The target is the phage gp6-like head-tail connector protein of Staphylococcus pseudintermedius.

Target sequence: MLTLELEDVKNRLRIDHDFDDAEIKGLIQASEQEIQGAVSGYKKADAFYEDNALYRLAVVNQVGHHYESRATTSQFVKHDVAPSSLALIQSLRGAYALWKSDASNTE

Starting minibinder sequence: SRLENMTWNVIKQMYVVLSEIFEGGGVFRGVTSQDLKDIVKSLKKYLRMYVKFLKKRGDKKRAKQAEKIIKEKKPYEAYLKLKKLVQ

The two are predicted to dock like this:
């Protein structure tokens, strides 16, 4: 499982305390599973996600979304289903499809 | 071809992502300058694939447009050139 570093995620989200570290670690793991599920499903695709900037951004965006929702009683916040998460997932789905089909390509 | 269409769709989707970063006013959480450089690097990979399809079918004008994006070192300038290609 590819896991973003806790301190990097906190810095990106501008979280400057340690009170929620255990929760944020859980959100990172959950967000990675959400993004990978939406993009590659049950298939092993660790190599596709490794060193992948769109994937990192999608995971961080989801962690931020969940973390913010926790703080605001956000089950009512429909706009917290961020369009940007969908745009990132759609880009990753397209890239994943090409990555699968590109097993023997040479330039 | 199907692979050409898939490649172009990825390029358009990455254009949307970059437009949200550069012009979207904070839509994405936690974007770093390194992420932006990495995203543009990935975009250039798909553009190199797309250039191959364009040359194969003889579309020299669009191939030259895409090649200018690939050569651009500054992410924002690459985005502006991509915007013209997508239009």

All structures and outcomes here are computed from models of the interface, not measured.

## Mutant 1: Met6 and Met14

Problem: What do glycine in place of Met6 and leucine in place of Met14 do in the binder's first helix?

Solution: The pair is predicted to be neutral, so the starting design stays. Gly6 gives up most of methionine's contact with target Ala97 and Leu98, while Leu14 settles against target Leu54, which Met14 only grazes. Loss and gain may cancel.

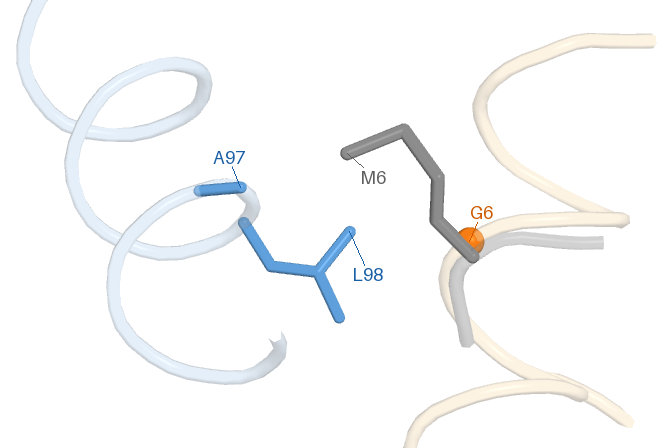
Glycine (orange) in place of Met6 (gray), with target Ala97 and Leu98 (blue). Here and below, any dashes link polar atoms that lie close in one sampled model; the text goes by what most predictions agree on, which may be fewer bonds.

## Mutant 2: Val27 and Arg29

Problem: How does the binder's loop take isoleucine in place of Val27 and glutamine in place of Arg29?

Solution: The score is essentially unchanged, and neither is kept. Ile27 meets target Ser84 as valine does. Gln29 retains the backbone hydrogen bond to target Asn61 but loses the salt bridge to Glu68, suggesting that this charge pair is dispensable.

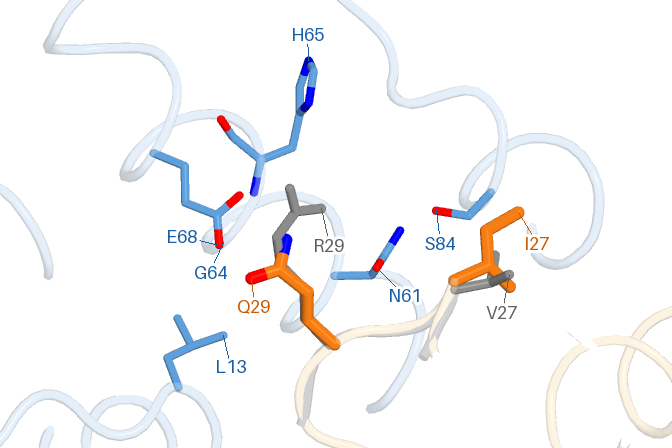
Glutamine in place of Arg29 and isoleucine in place of Val27, with target Asn61, Glu68 and Ser84.

## Mutant 3: Arg29 and Met49

Problem: What about lysine in place of Arg29 in the loop and arginine in place of Met49 in the second helix?

Solution: This mutant is predicted to be beneficial and becomes the best design so far. Lys29 keeps the salt bridge to target Glu68 and trades contact with Leu13 for His65. Arg49 still lies against target Leu98 and adds a salt bridge to Asp102. Either mutation could account for the gain.

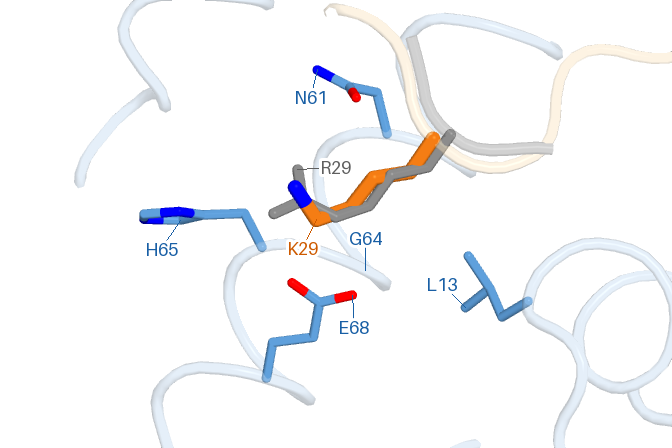
Lysine in place of Arg29, with target Leu13, His65 and Glu68.

## Mutant 4: Val17 and Phe28

Problem: What follows from isoleucine in place of Val17 in the first helix and tyrosine in place of Phe28 in the loop?

Solution: The predicted effect is neutral, and both are set aside. Each slightly larger side chain keeps the same target partners: Leu54, Ala87 and Leu88 for Ile17, and Leu57, Ser84 and Leu88 for Tyr28.

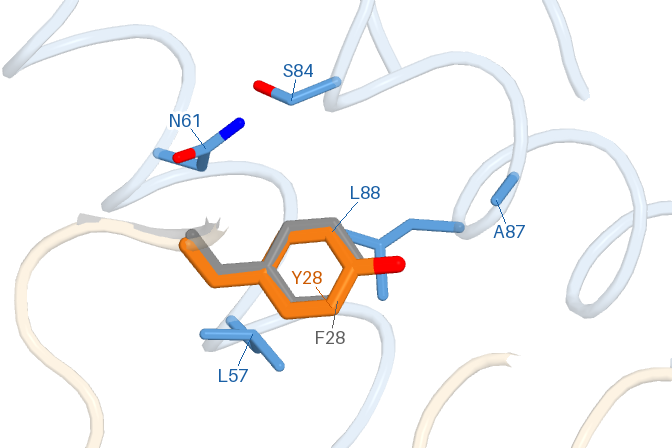
Tyrosine in place of Phe28, with target Leu57, Ser84 and Leu88.

## Mutant 5: Lys29 and Arg49

Problem: How does the binder fare with tyrosine in place of Lys29 and methionine back in place of Arg49?

Solution: It is inferior by the score. Tyr29 hydrogen-bonds to target Glu68 but loses the salt bridge there and the backbone bond to Asn61. Uncharged Met49 cannot pair with target Asp102. The cost could come from either site.

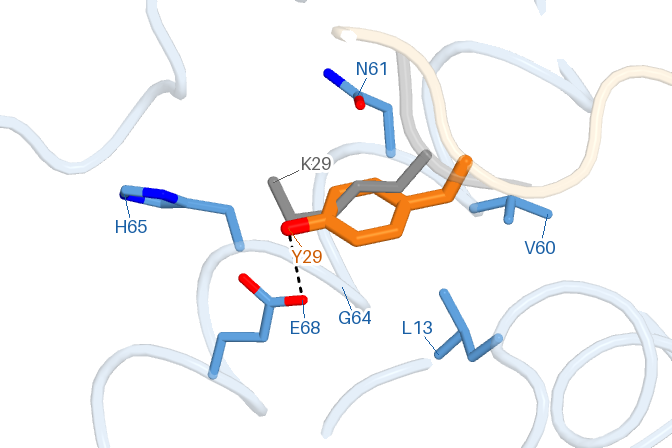
Tyrosine in place of Lys29, with target Asn61, Gly64 and Glu68.

## Mutant 6: Val16 and Thr32

Problem: What happens with isoleucine in place of Val16 in the first helix and proline in place of Thr32 in the loop?

Solution: Together they are predicted to be deleterious. Ile16 makes fuller contact with target Ala87, and Pro32 stays against target Arg12, but binder Lys29 loses its backbone bond to target Asn61. Proline's rigid ring may distort the loop.

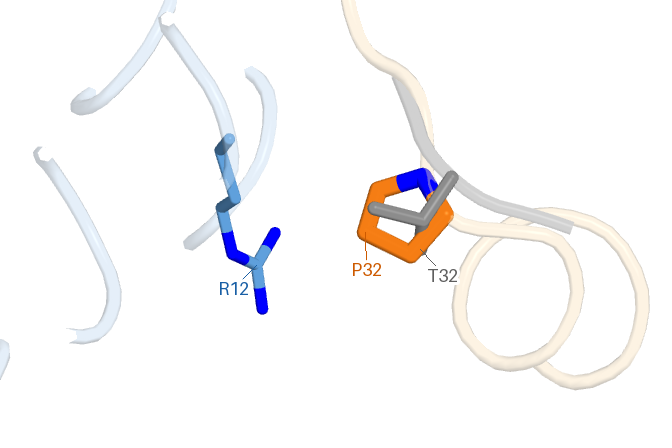
Proline in place of Thr32, with target Arg12.

## Mutant 7: Arg2 and Val31

Problem: What comes of asparagine in place of Arg2 in the first helix and alanine in place of Val31 in the loop?

Solution: Superior by the score, this becomes the best design so far. Neither residue at position 2 touches the target consistently, and Ala31 only brushes target Leu57, where valine rests against it. The contacts do not explain the gain.

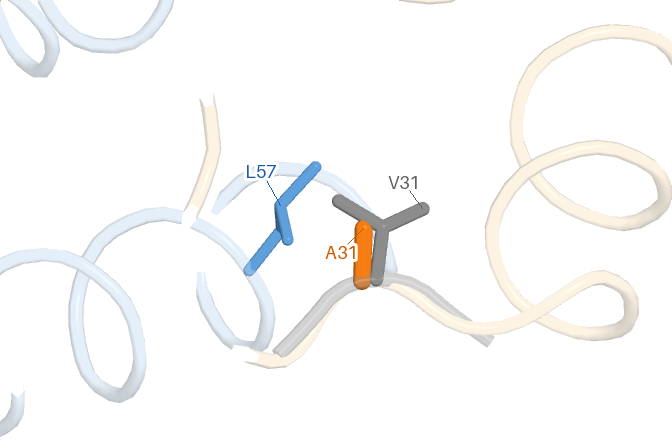
Alanine in place of Val31, with target Leu57.

## Mutant 8: Gly30 and Thr32

Problem: How does the loop respond to glutamate in place of both Gly30 and Thr32?

Solution: The change is predicted to be strongly deleterious. Gly30's backbone hydrogen bond to target Arg12 disappears, and Glu30 sits near the like charge of target Glu68. Glu32 hardly reaches Arg12, and binder Lys29 loses its bond to target Asn61. Repulsion and the loss of glycine's flexibility may both contribute.

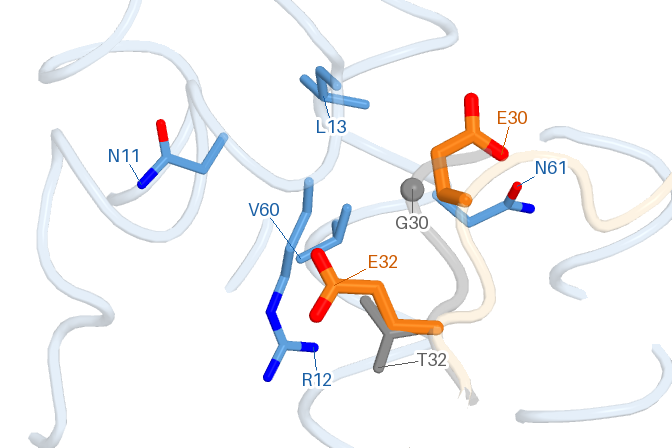
Glutamate in place of Gly30 and Thr32, with target Arg12, Leu13, Val60 and Asn61.

## Mutant 9: Gln13 and Ser42

Problem: What do serine in place of Gln13 in the first helix and glutamine in place of Ser42 in the second do?

Solution: They are predicted to be neutral and are not kept. Ser13 adds hydrogen bonds to target Ser91, and Gln42 newly bonds to target Asn52 and the backbone of Ala53 and Leu54. Such bonds may only repay the cost of shedding water.

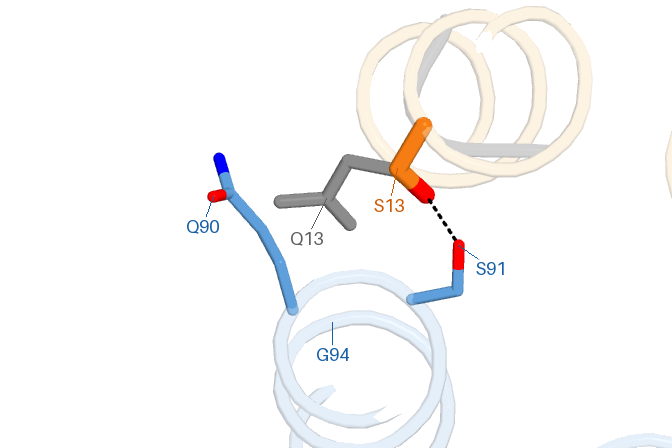
Serine in place of Gln13, with target Gln90, Ser91 and Gly94.

## Mutant 10: Asp35 and Arg49

Problem: What if the second helix carries histidine in place of Asp35 and leucine in place of Arg49?

Solution: The mutant is far inferior by the score. The salt bridges to target Arg12 and Asp102 both vanish. His35 hydrogen-bonds to Arg12, but binder Gly30 no longer does, so the bulkier ring may disturb this site.

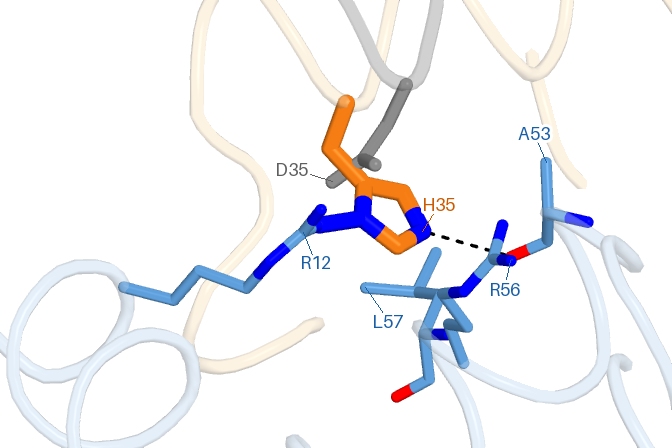
Histidine in place of Asp35, with target Arg12 and Leu57.

## Mutant 11: Glu20 and Lys29

Problem: How do leucine in place of Glu20 in the first helix and methionine in place of Lys29 in the loop fare?

Solution: The prediction is neutral, so the best design so far stands. Position 20 only skims the target either way. Met29 loses the salt bridge to target Glu68 but keeps the backbone bond to Asn61, which may matter more than charge.

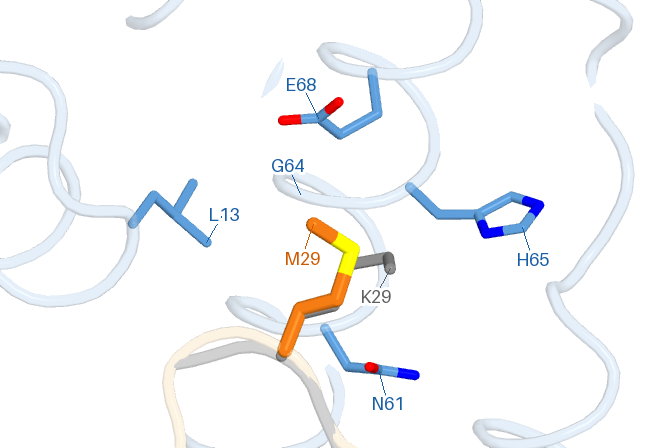
Methionine in place of Lys29, with target Asn61, Gly64 and Glu68.

## Mutant 12: Glu20 and Ile39

Problem: What does arginine do in place of both Glu20 in the first helix and Ile39 in the second?

Solution: It is predicted to be highly deleterious. The binder cannot be placed reliably, so its new contacts are unknown. Ile39 normally lies against target Leu54, and forcing a charge onto that hydrophobic surface is a plausible cause.

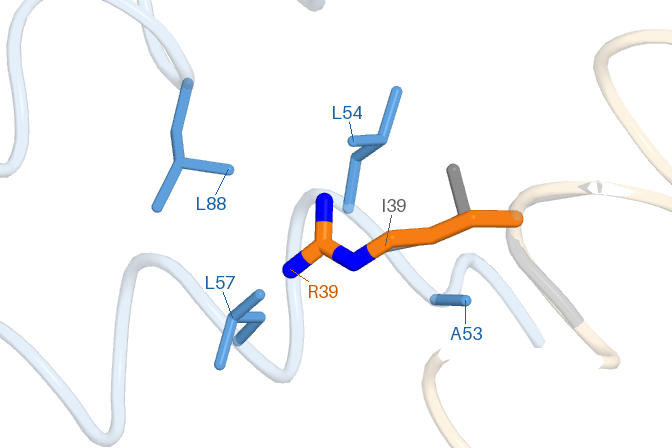
Arginine in place of Ile39, laid onto the earlier design's pose, with target Ala53, Leu54, Leu57 and Leu88.

## Mutant 13: Asp35 and Arg49

Problem: What about asparagine in place of Asp35 and tryptophan in place of Arg49?

Solution: This pair is inferior by the score. Asn35 reduces the salt bridge with target Arg12 to a hydrogen bond, while Trp49 covers target Leu98 without pairing with Asp102. Asparagine is close to aspartate in shape, hinting that charge matters at position 35.

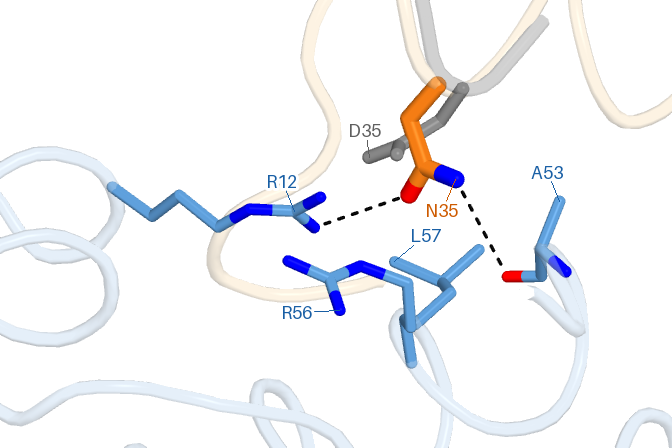
Asparagine in place of Asp35, with target Arg12 and Ala53.

## Mutant 14: Met6 and Met14

Problem: How does the first helix take threonine in place of Met6 and glutamine in place of Met14?

Solution: The mutations are predicted to be deleterious. Thr6 keeps target Leu98 but loses Ala97, and Gln14 puts a polar side chain against target Leu54. Since mutant 1 tolerates glycine at position 6, Gln14 is the likelier cause.

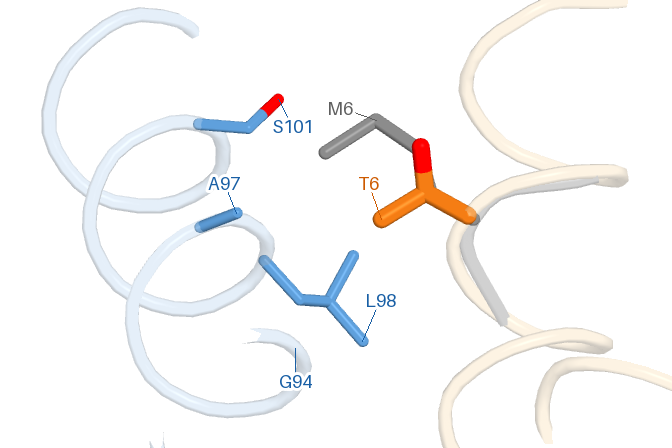
Threonine in place of Met6, with target Ala97 and Leu98.

## Mutant 15: Phe28 and Arg49

Problem: What happens with isoleucine in place of Phe28 and threonine in place of Arg49?

Solution: The score holds about level, and neither is adopted. Ile28 preserves the contacts with target Leu57, Ser84 and Leu88, so a ring seems unnecessary. Thr49 loses target Leu98 and Asp102, suggesting that Arg49's salt bridge is not essential.

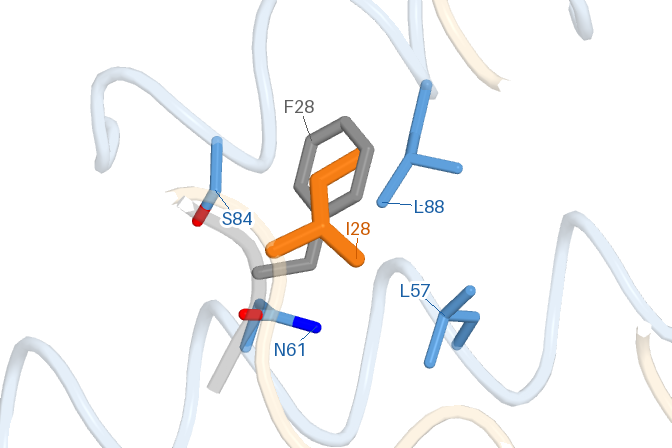
Isoleucine in place of Phe28, with target Leu57, Ser84 and Leu88.

## Mutant 16: Met14 and Phe28

Problem: What results from glutamine in place of Met14 and asparagine in place of Phe28?

Solution: By the score, the mutant is inferior. Gln14 again meets target Leu54. Asn28 leaves target Ser84 and Leu88 and hydrogen-bonds to Asn61, which loses its bond to binder Lys29. Polar amides probably suit these leucine-rich surfaces poorly.

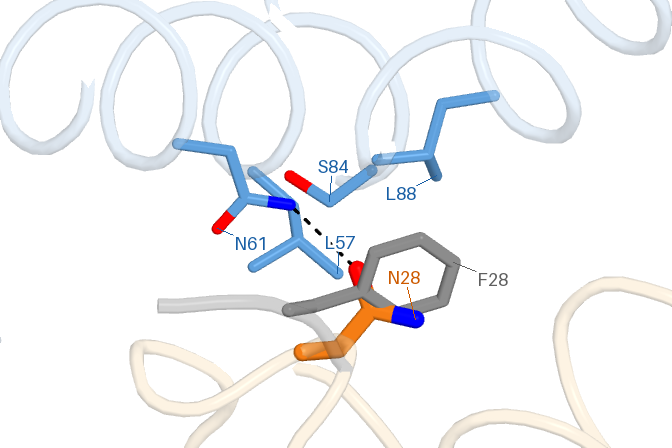
Asparagine in place of Phe28, with target Leu57, Asn61, Ser84 and Leu88.

## What this target wants

The best design overall combines mutants 3 and 7, carrying Asn2, Lys29, Ala31 and Arg49. It is superior to the start by the score, and its interface is predicted with confidence.

Final sequence: SNLENMTWNVIKQMYVVLSEIFEGGGVFKGATSQDLKDIVKSLKKYLRRYVKFLKKRGDKKRAKQAEKIIKEKKPYEAYLKLKKLVQ

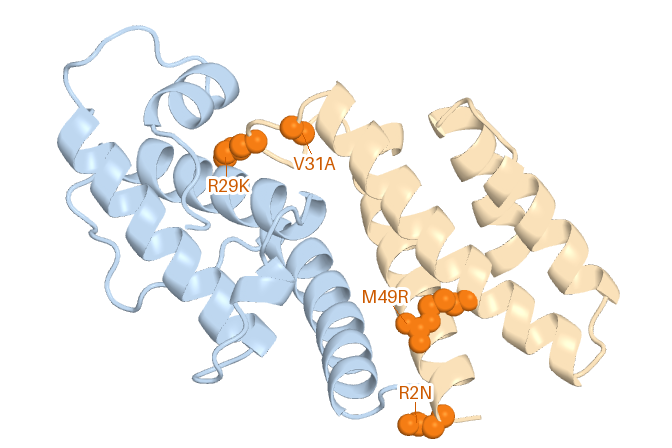
The final complex, with the target pale blue, the binder pale orange and side chains that differ from the start as orange spheres.

Because the mutations come in pairs, lessons about single positions are inferences. The predictions favor hydrophobic side chains over the target's leucines: binder Met14, Val17 and Ile39 on Leu54, and Phe28 on Leu57 and Leu88, where tyrosine or isoleucine also serves. Binder Met6, Tyr46 and Arg49 cover target Leu98, though positions 6 and 49 appear more forgiving.

On the polar side, they favor binder Asp35 paired with target Arg12, alongside the unvaried salt bridge from binder Asp38 to target Arg56. The loop fares best with Gly30 and Thr32 beside target Arg12 and a long, flexible residue at position 29, charged or not, whose backbone bonds to target Asn61.

The predictions disfavor polar amides at binder positions 14 and 28, a charge at 39, loss of the charge at 35, glutamates at 30 and 32, and proline at 32. Extra contacts alone do not guarantee a better predicted design.